The target is a restriction endonuclease domain-containing protein from Acidobacteriota.

Target sequence: MKKFEEVLALYRRHGWQLARVLMSEESRGGLPQSVGVGADLFGDVPVNESVVDAMWFRREAQEGREAWELRLVGDPPFALLEVFEPDEAEEDREDVRREMEARLRERAAPPA

Starting nanobody, numbered sequentially along the chain: QVQLQESGGGLVQAGGSLRLSCAASGNIFSTNYMGWYRQAPGKEREFVAAIYGNSVTFYADSVKGRFTISRDNAKNTVYLQMNSLKPEDTAVYYCASLLYDYWGQGTQVTVSS

Predicted complex (target, then binder):
Amino acid sequence: MKKFEEVLALYRRHGWQLARVLMSEESRGGLPQSVGVGADLFGDVPVNESVVDAMWFRREAQEGREAWELRLVGDPPFALLEVFEPDEAEEDREDVRREMEARLRERAAPPA
Amino acid sequence: QVQLQESGGGLVQAGGSLRLSCAASGNIFSTNYMGWYRQAPGKEREFVAAIYGNSVTFYADSVKGRFTISRDNAKNTVYLQMNSLKPEDTAVYYCASLLYDYWGQGTQVTVSS
Repeated sequence: MKKFEEVLALYRRHGWQLARVLMSEESRGGLPQSVGVGADLFGDVPVNESVVDAMWFRREAQEGREAWELRLVGDPPFALLEVFEPDEAEEDREDVRREMEARLRERAAPPA
Repeated sequence: QVQLQESGGGLVQAGGSLRLSCAASGNIFSTNYMGWYRQAPGKEREFVAAIYGNSVTFYADSVKGRFTISRDNAKNTVYLQMNSLKPEDTAVYYCASLLYDYWGQGTQVTVSS
């Protein structure tokens, strides 16, 4: 949780908004199960189970564009970014975001 | 370790131009999100412009069309070309790396009327 708080504070200082949280079983196992995980910290933002700890951030860009960044929660820092045009369909944007999550998982995977 | 150093600030008359540089010492990946921010006396620091990769750019509405951010990876340097400057552009300008939360020392830009 403390690493998540640090990353959140960092991105907010740079003008980004939290959009989603990916939380590993290990990180989630240290939290109460009775309410939405991190409600005080994450508000209404979706928290999904993942094999990695990561956070999605978004910010508005000019002319209706929207930037999304997937930030690994951990050391060393790592992130992936994509910019969406205003006329892109949401299902296409979500396909791209799924691909970014797959790339992040591959980077975090132990060597064979 | 990355250190950021801004240069190119100074005094300029309204309507004039300046080019700010942000030189990085150390390894900056071309995929790092690099930004320019500014802070005028008595105001909060505000976003000005950012660049990701070689050509993905972001601008605050107040500077769009007047300022251009660019990057030279061979020189490990990010630039902010500021045209049609106005007195309200007067501020200390900071360069920053989002990924590592590194900030430069700032460079003063003063636009006289």

Nothing here was measured; every structure and every effect on binding is a computed prediction.

## Candidate 1: Y100T

With Y100T in place, the binder was predicted to bind far worse than the starting design, the first baseline. In the binder's CDR3, Y100 had rested against P77 in a target loop, and with threonine the complex could not be modelled reliably. A side chain that branches next to the backbone may fit poorly here.

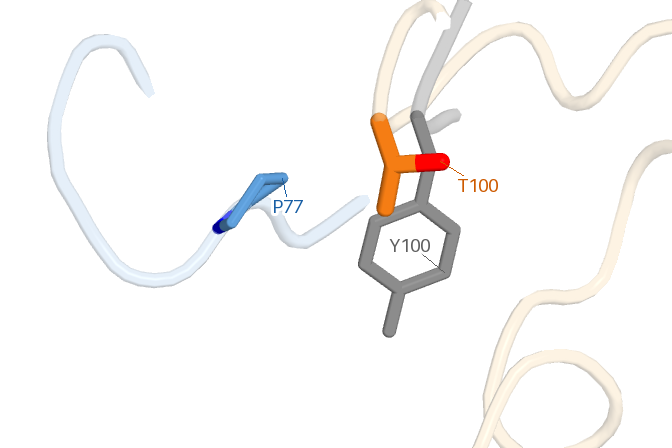
Y100T beside target P77, with the old side chain in gray, the new one in orange and target residues in blue. Dashes in these pictures mark polar contacts in a single prediction; the text follows the consensus of the predictions, so the two can differ.

## Candidate 2: Y52F

Y52F was classed as affinity-reducing in the prediction. Tyrosine at this CDR2 position had leaned on target L81, and phenylalanine reached A67 and V83 as well. Removing a hydroxyl beside such a nonpolar patch looks sensible, and the wider contact does not explain the loss.

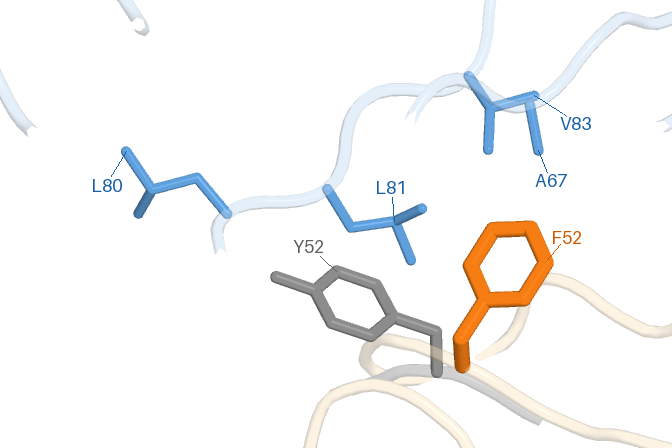
Y52F with target A67, L80, L81 and V83.

## Candidate 3: M34I+L98G+Y100G

The thing to know about M34I+L98G+Y100G is that it greatly weakened the predicted interaction. Binder M34, in CDR1, had made no lasting contact, but L98 in CDR3 had nestled among target L10, Y11, H14 and W16, and Y100 had covered P77. No dependable binding arrangement emerged. Glycines remove packing surface and loosen a loop, though this candidate could not apportion the blame.

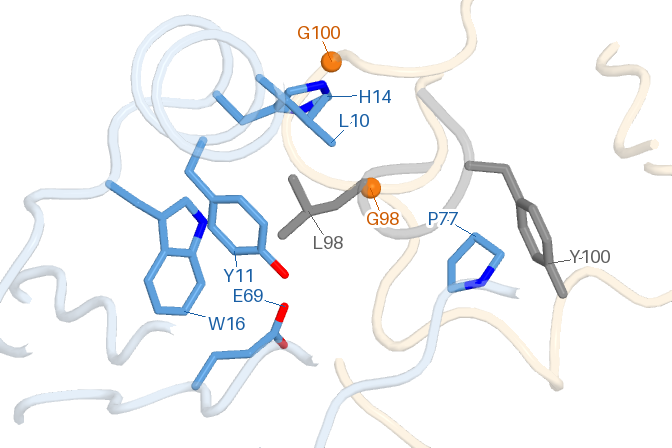
L98G and Y100G, laid onto the baseline's pose, with target L10, Y11, H14, W16, E69 and P77.

## Candidate 4: S97Y

Assessed for target binding, S97Y was expected to hold less strongly than the baseline. Serine at this CDR3 position had grazed target H14. Tyrosine found no consistent partner, and the neighbouring binder L98 lost touch with target W16, suggesting that the added bulk disturbed the loop.

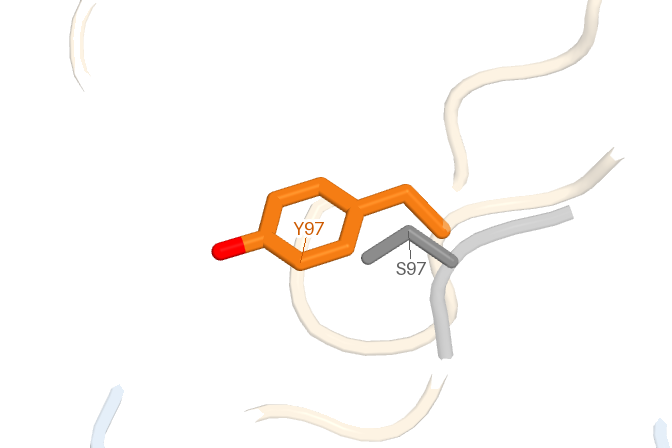
S97Y, with no target residue near enough to be drawn.

## Candidate 5: L98F

As a variant of the baseline, L98F was a far weaker binder in the model. Leucine had fitted between the target helix bearing L10, Y11 and H14 and the loop residue W16, whereas phenylalanine left the binder's placement uncertain. Both are hydrophobic, so the site probably selects for shape too.

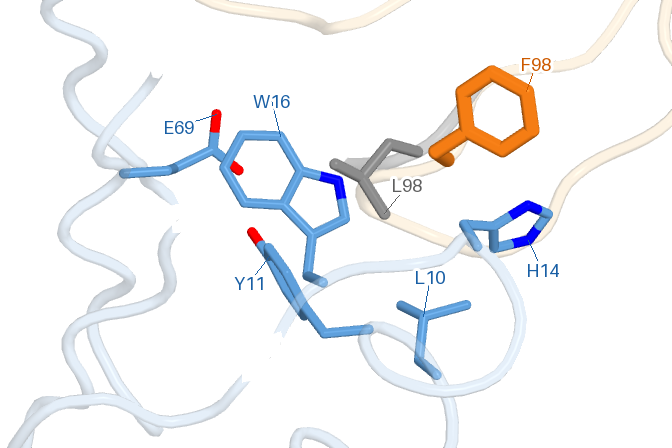
L98F with target L10, Y11, H14, W16 and E69.

## Candidate 6: Y52L+A96H

Carrying Y52L+A96H, the binder was predicted to bind better, and this became the baseline. L52 kept the contact with target L81 and added W16, while H96 in CDR3 settled against target H14, which alanine had only brushed. Either gain in packing might be responsible.

The improvement came despite losses: binder F47 left target R59, binder F58 left A67, and binder D101 gave up its salt bridge to R13.

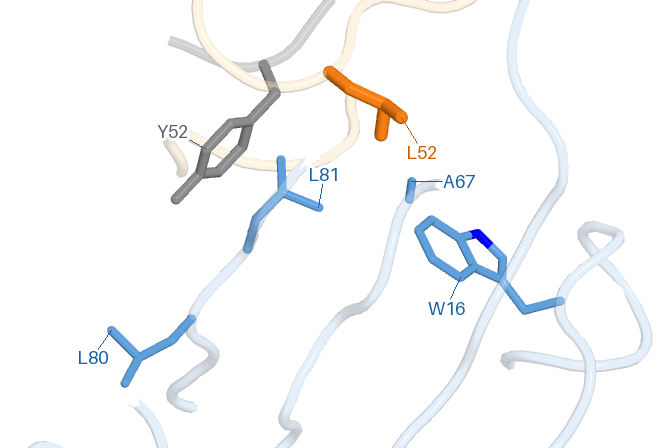
Y52L with target W16, A67, L80 and L81.

## Candidate 7: Y100N

The prediction classed Y100N as roughly affinity-neutral, and the baseline was kept. Asparagine only skimmed target P77, where tyrosine had made firm contact. A ring at binder position 100 therefore seemed dispensable, at least in this background. Unlike the earlier threonine, asparagine does not branch next to the backbone, which may account for the difference.

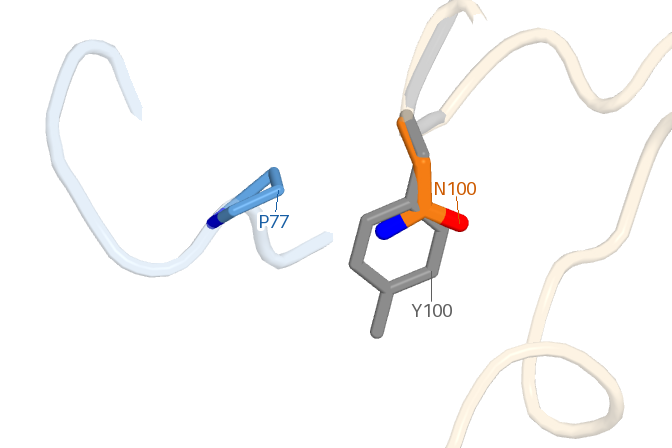
Y100N beside target P77.

## Candidate 8: L98E

L98E sharply weakened the modelled interaction, leaving no trustworthy complex. It put a negative charge where the binder's leucine had lain among target L10, Y11, H14 and W16. Stripping water from a carboxylate is costly, and this largely nonpolar site probably offered little in return.

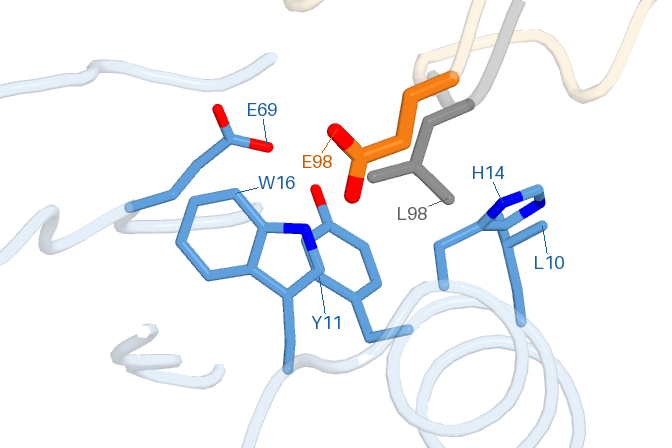
L98E with target L10, Y11, H14, W16 and E69.

## Candidate 9: L52Y+N54G+L98P

The L52Y+N54G+L98P variant was computed to bind much less strongly than the baseline, and could not be placed with confidence. It replaced the leucine against target W16 and L81, the leucine against the target helix, and a CDR2 asparagine with no regular contact. Proline, which constrains the backbone and has little reach, was a likely culprit, but was not tested alone.

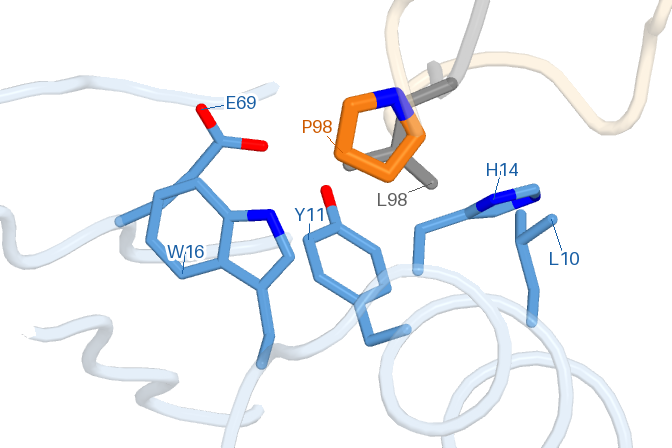
L98P with target L10, Y11, H14, W16 and E69.

## Candidate 10: N32K

Relative to the baseline, N32K was a far weaker predicted binder. Asparagine in CDR1 had lightly touched target E69, A79 and L81. Lysine might have paired with E69, but it held no contact at all. Losing such faint contacts does not readily explain so large a drop.

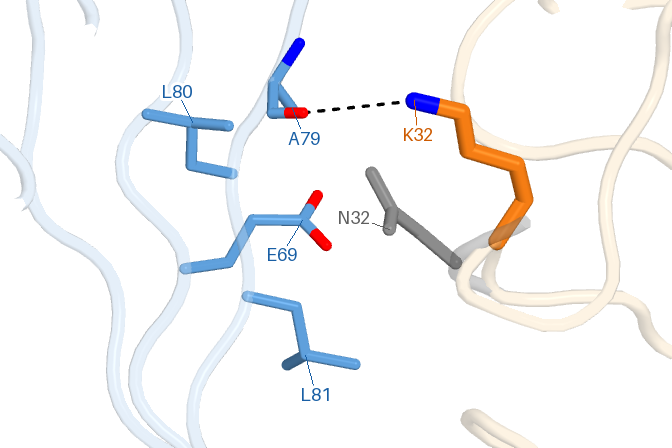
N32K with target E69, A79, L80 and L81.

## Candidate 11: L98G

With only L98G introduced, predicted binding was far worse, and the model found no settled position for the binder. Glycine left nothing to fill the space among target L10, Y11, H14 and W16. After phenylalanine and glutamate, this was further reason to regard the binder's leucine as an anchor.

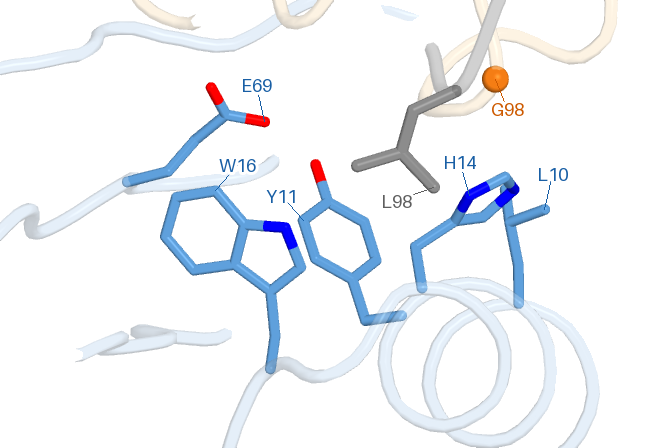
L98G with target L10, Y11, H14, W16 and E69.

## Candidate 12: G53T

G53T was classed as affinity-enhancing by the prediction and was carried forward. Glycine in CDR2 had grazed target L81, while threonine made no persistent contact itself. Nearby, however, binder S55 gained a backbone hydrogen bond to target R65. Replacing a flexible glycine may have steadied the loop in a useful shape.

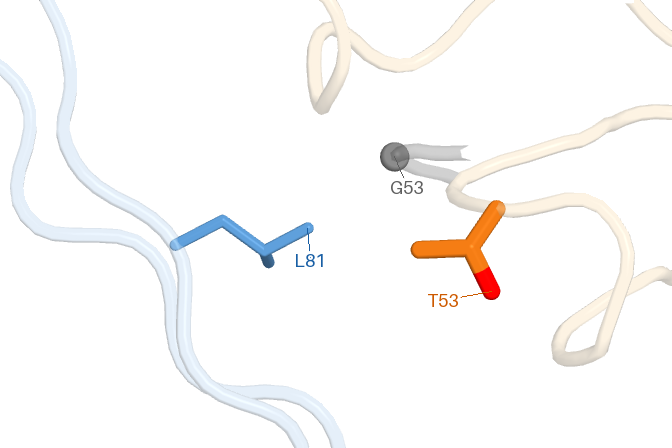
G53T near target L81.

## Candidate 13: L52Y+L98P

The predicted effect of L52Y+L98P was a much weaker interaction, with no reliable docked structure. Binder L52 had met target W16 and L81, and L98 had met W16 and the helix. The pair was thus damaging without N54G. Since the starting design had accommodated Y52, suspicion fell mainly on the proline.

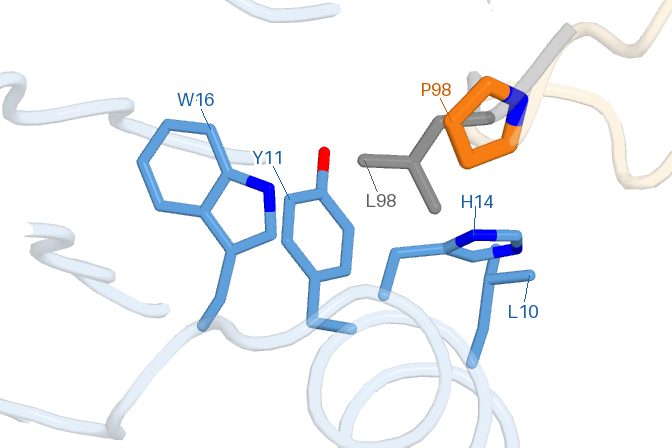
L98P with target L10, Y11, H14 and W16.

## Candidate 14: L52K

In the modelling, L52K bound far less strongly than the baseline, and its position on the target was unresolved. Leucine had supplied a nonpolar surface to target W16 and L81. Lysine brought a positive charge to that patch, not far from target R59, so poor solvation or repulsion could have contributed.

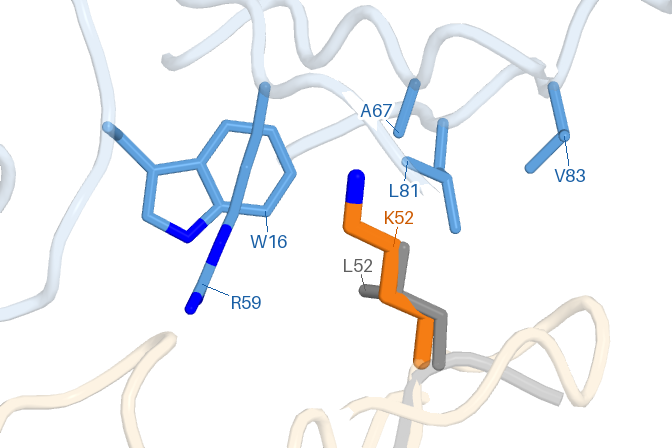
L52K, laid onto the baseline's pose, with target W16, R59, A67, L81 and V83.

## Candidate 15: Y33E

Y33E was a stronger predicted binder than the baseline and took its place. By this stage, tyrosine in CDR1 lay against target W16 and R59 and hydrogen-bonded to the arginine. Glutamate formed a salt bridge with R59 and a hydrogen bond with W16. In contrast to position 98, this site gave a carboxylate suitable partners, which plausibly repaid the loss of the ring.

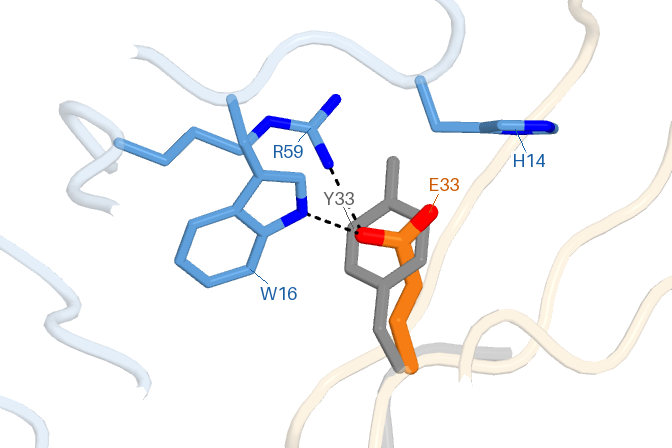
Y33E with target H14, W16 and R59.

## Candidate 16: F58G

With F58G, the binder was expected to bind worse. Phenylalanine in CDR2 had covered R59 and A61 on a target strand, and glycine kept neither contact. Binder S55 gained a backbone hydrogen bond to target Q62, but this apparently did not make up for the missing side chain.

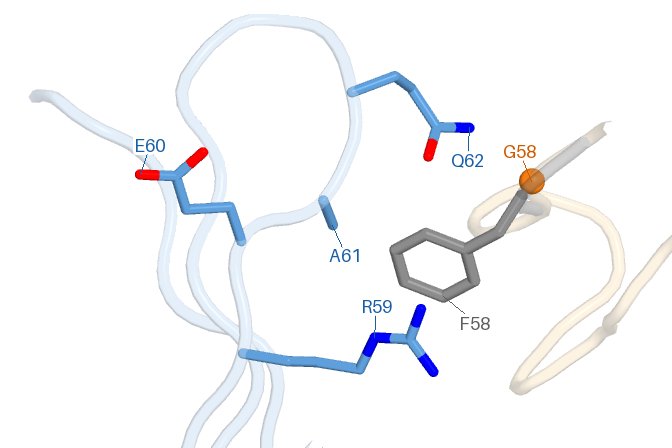
F58G with target R59, E60, A61 and Q62.

## Candidate 17: F58L

F58L came out approximately neutral for predicted affinity and was not adopted. Leucine preserved the packing against target R59 and A61. Binder S55 and T57 gained hydrogen bonds to target Q62, while S55 lost its bond to R65 and binder L52 slipped off L81. Taken with the glycine result, this suggested that position 58 needed nonpolar bulk but not necessarily a ring.

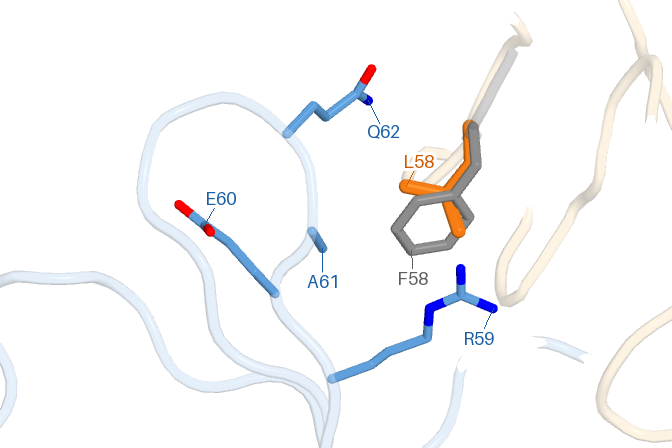
F58L with target R59, E60, A61 and Q62.

## Candidate 18: L98I+L99F

Together, L98I+L99F greatly weakened the computed interaction. I98 retained target Y11, H14 and W16 but lost L10. F99 kept the old leucine's backbone hydrogen bond to target R71 and its packing against R71, P77 and F78, and added A79.

Around target H14, binder E33 and H96 gained hydrogen bonds and E33 gained packing, while framework W103 lost contact. The new interactions may reflect a less favourable seating of CDR3, but neither substitution could be singled out.

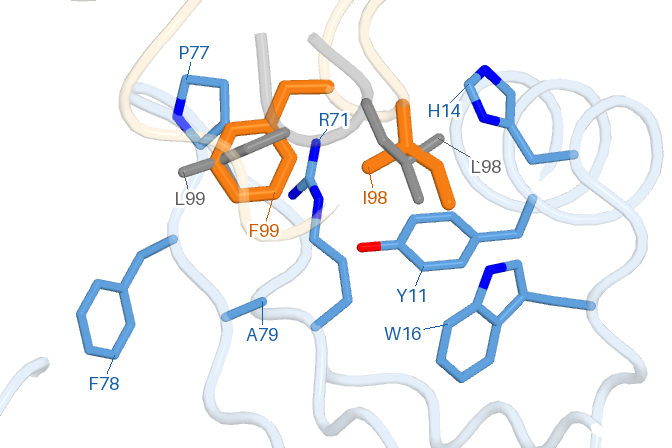
L99F and L98I with target Y11, H14, W16, R71, P77, F78 and A79.

## Candidate 19: N32Y+L99V+Y100F

The N32Y+L99V+Y100F variant was predicted to bind more strongly than the baseline and replaced it. Binder N32 had by now no stable contact, whereas Y32 lay against target A79 and hydrogen-bonded to its backbone. V99 kept the backbone bond to R71 and the packing against R71, P77 and F78, and also reached A79. F100 met P77 as tyrosine had. Closer engagement of the strand around A79 is a reasonable explanation, although the credit belongs to the group.

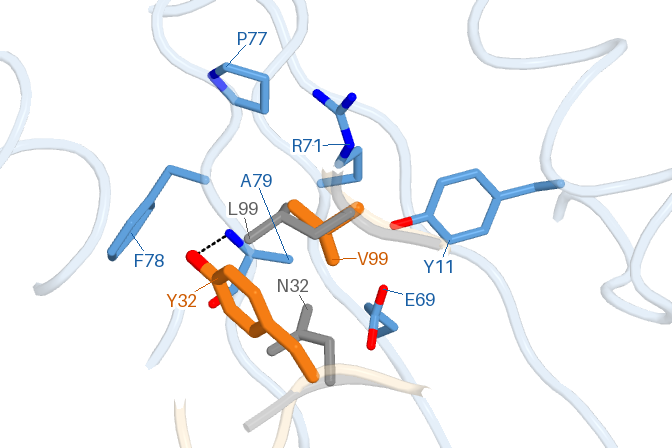
L99V and N32Y with target Y11, E69, R71, P77, F78 and A79.

## The resulting design

Candidate 19 was the best overall, carrying N32Y+Y33E+Y52L+G53T+A96H+L99V+Y100F. It was predicted to bind far better than the starting nanobody, with a confidently modelled interface.

Final sequence: QVQLQESGGGLVQAGGSLRLSCAASGNIFSTYEMGWYRQAPGKEREFVAAILTNSVTFYADSVKGRFTISRDNAKNTVYLQMNSLKPEDTAVYYCHSLVFDYWGQGTQVTVSS

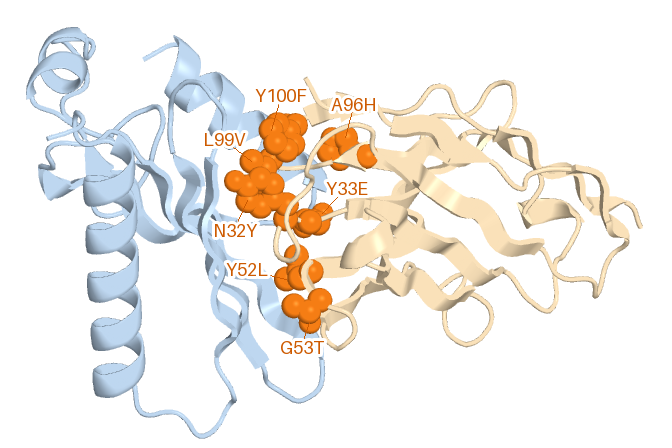
The whole final complex, with the target in pale blue, the binder in pale orange and side chains that differ from the start as orange spheres.

## What the target wants

Above all, the predictions favoured leucine at binder position 98, set among target L10, Y11, H14 and W16. Every candidate that replaced it fared far worse. Around this anchor, binder Y37, H96 and W103 surrounded target H14, and D101 rested against L10.

On the target's strands, the predictions favoured an acidic residue at binder position 33 to pair with R59 and W16, and phenylalanine or leucine at 58 to cover R59 and A61. Threonine was preferred to glycine at 53, perhaps because it supported the CDR2 backbone bonds. Leucine at 52 against W16 and L81, histidine at 96, tyrosine at 32 and valine at 99 all belonged to improved designs, but only in combinations. Position 99 also supplied a backbone hydrogen bond to R71, while position 100, beside P77, accepted tyrosine, asparagine or, in combination, phenylalanine.

The predictions argued against lysine at binder positions 32 and 52, phenylalanine at 52, glycine at 58, tyrosine at 97 and threonine at 100. Extra contacts alone were a poor guide: the favoured designs kept the leucine anchor, matched nonpolar patches in shape, and added charge where the target offered a partner.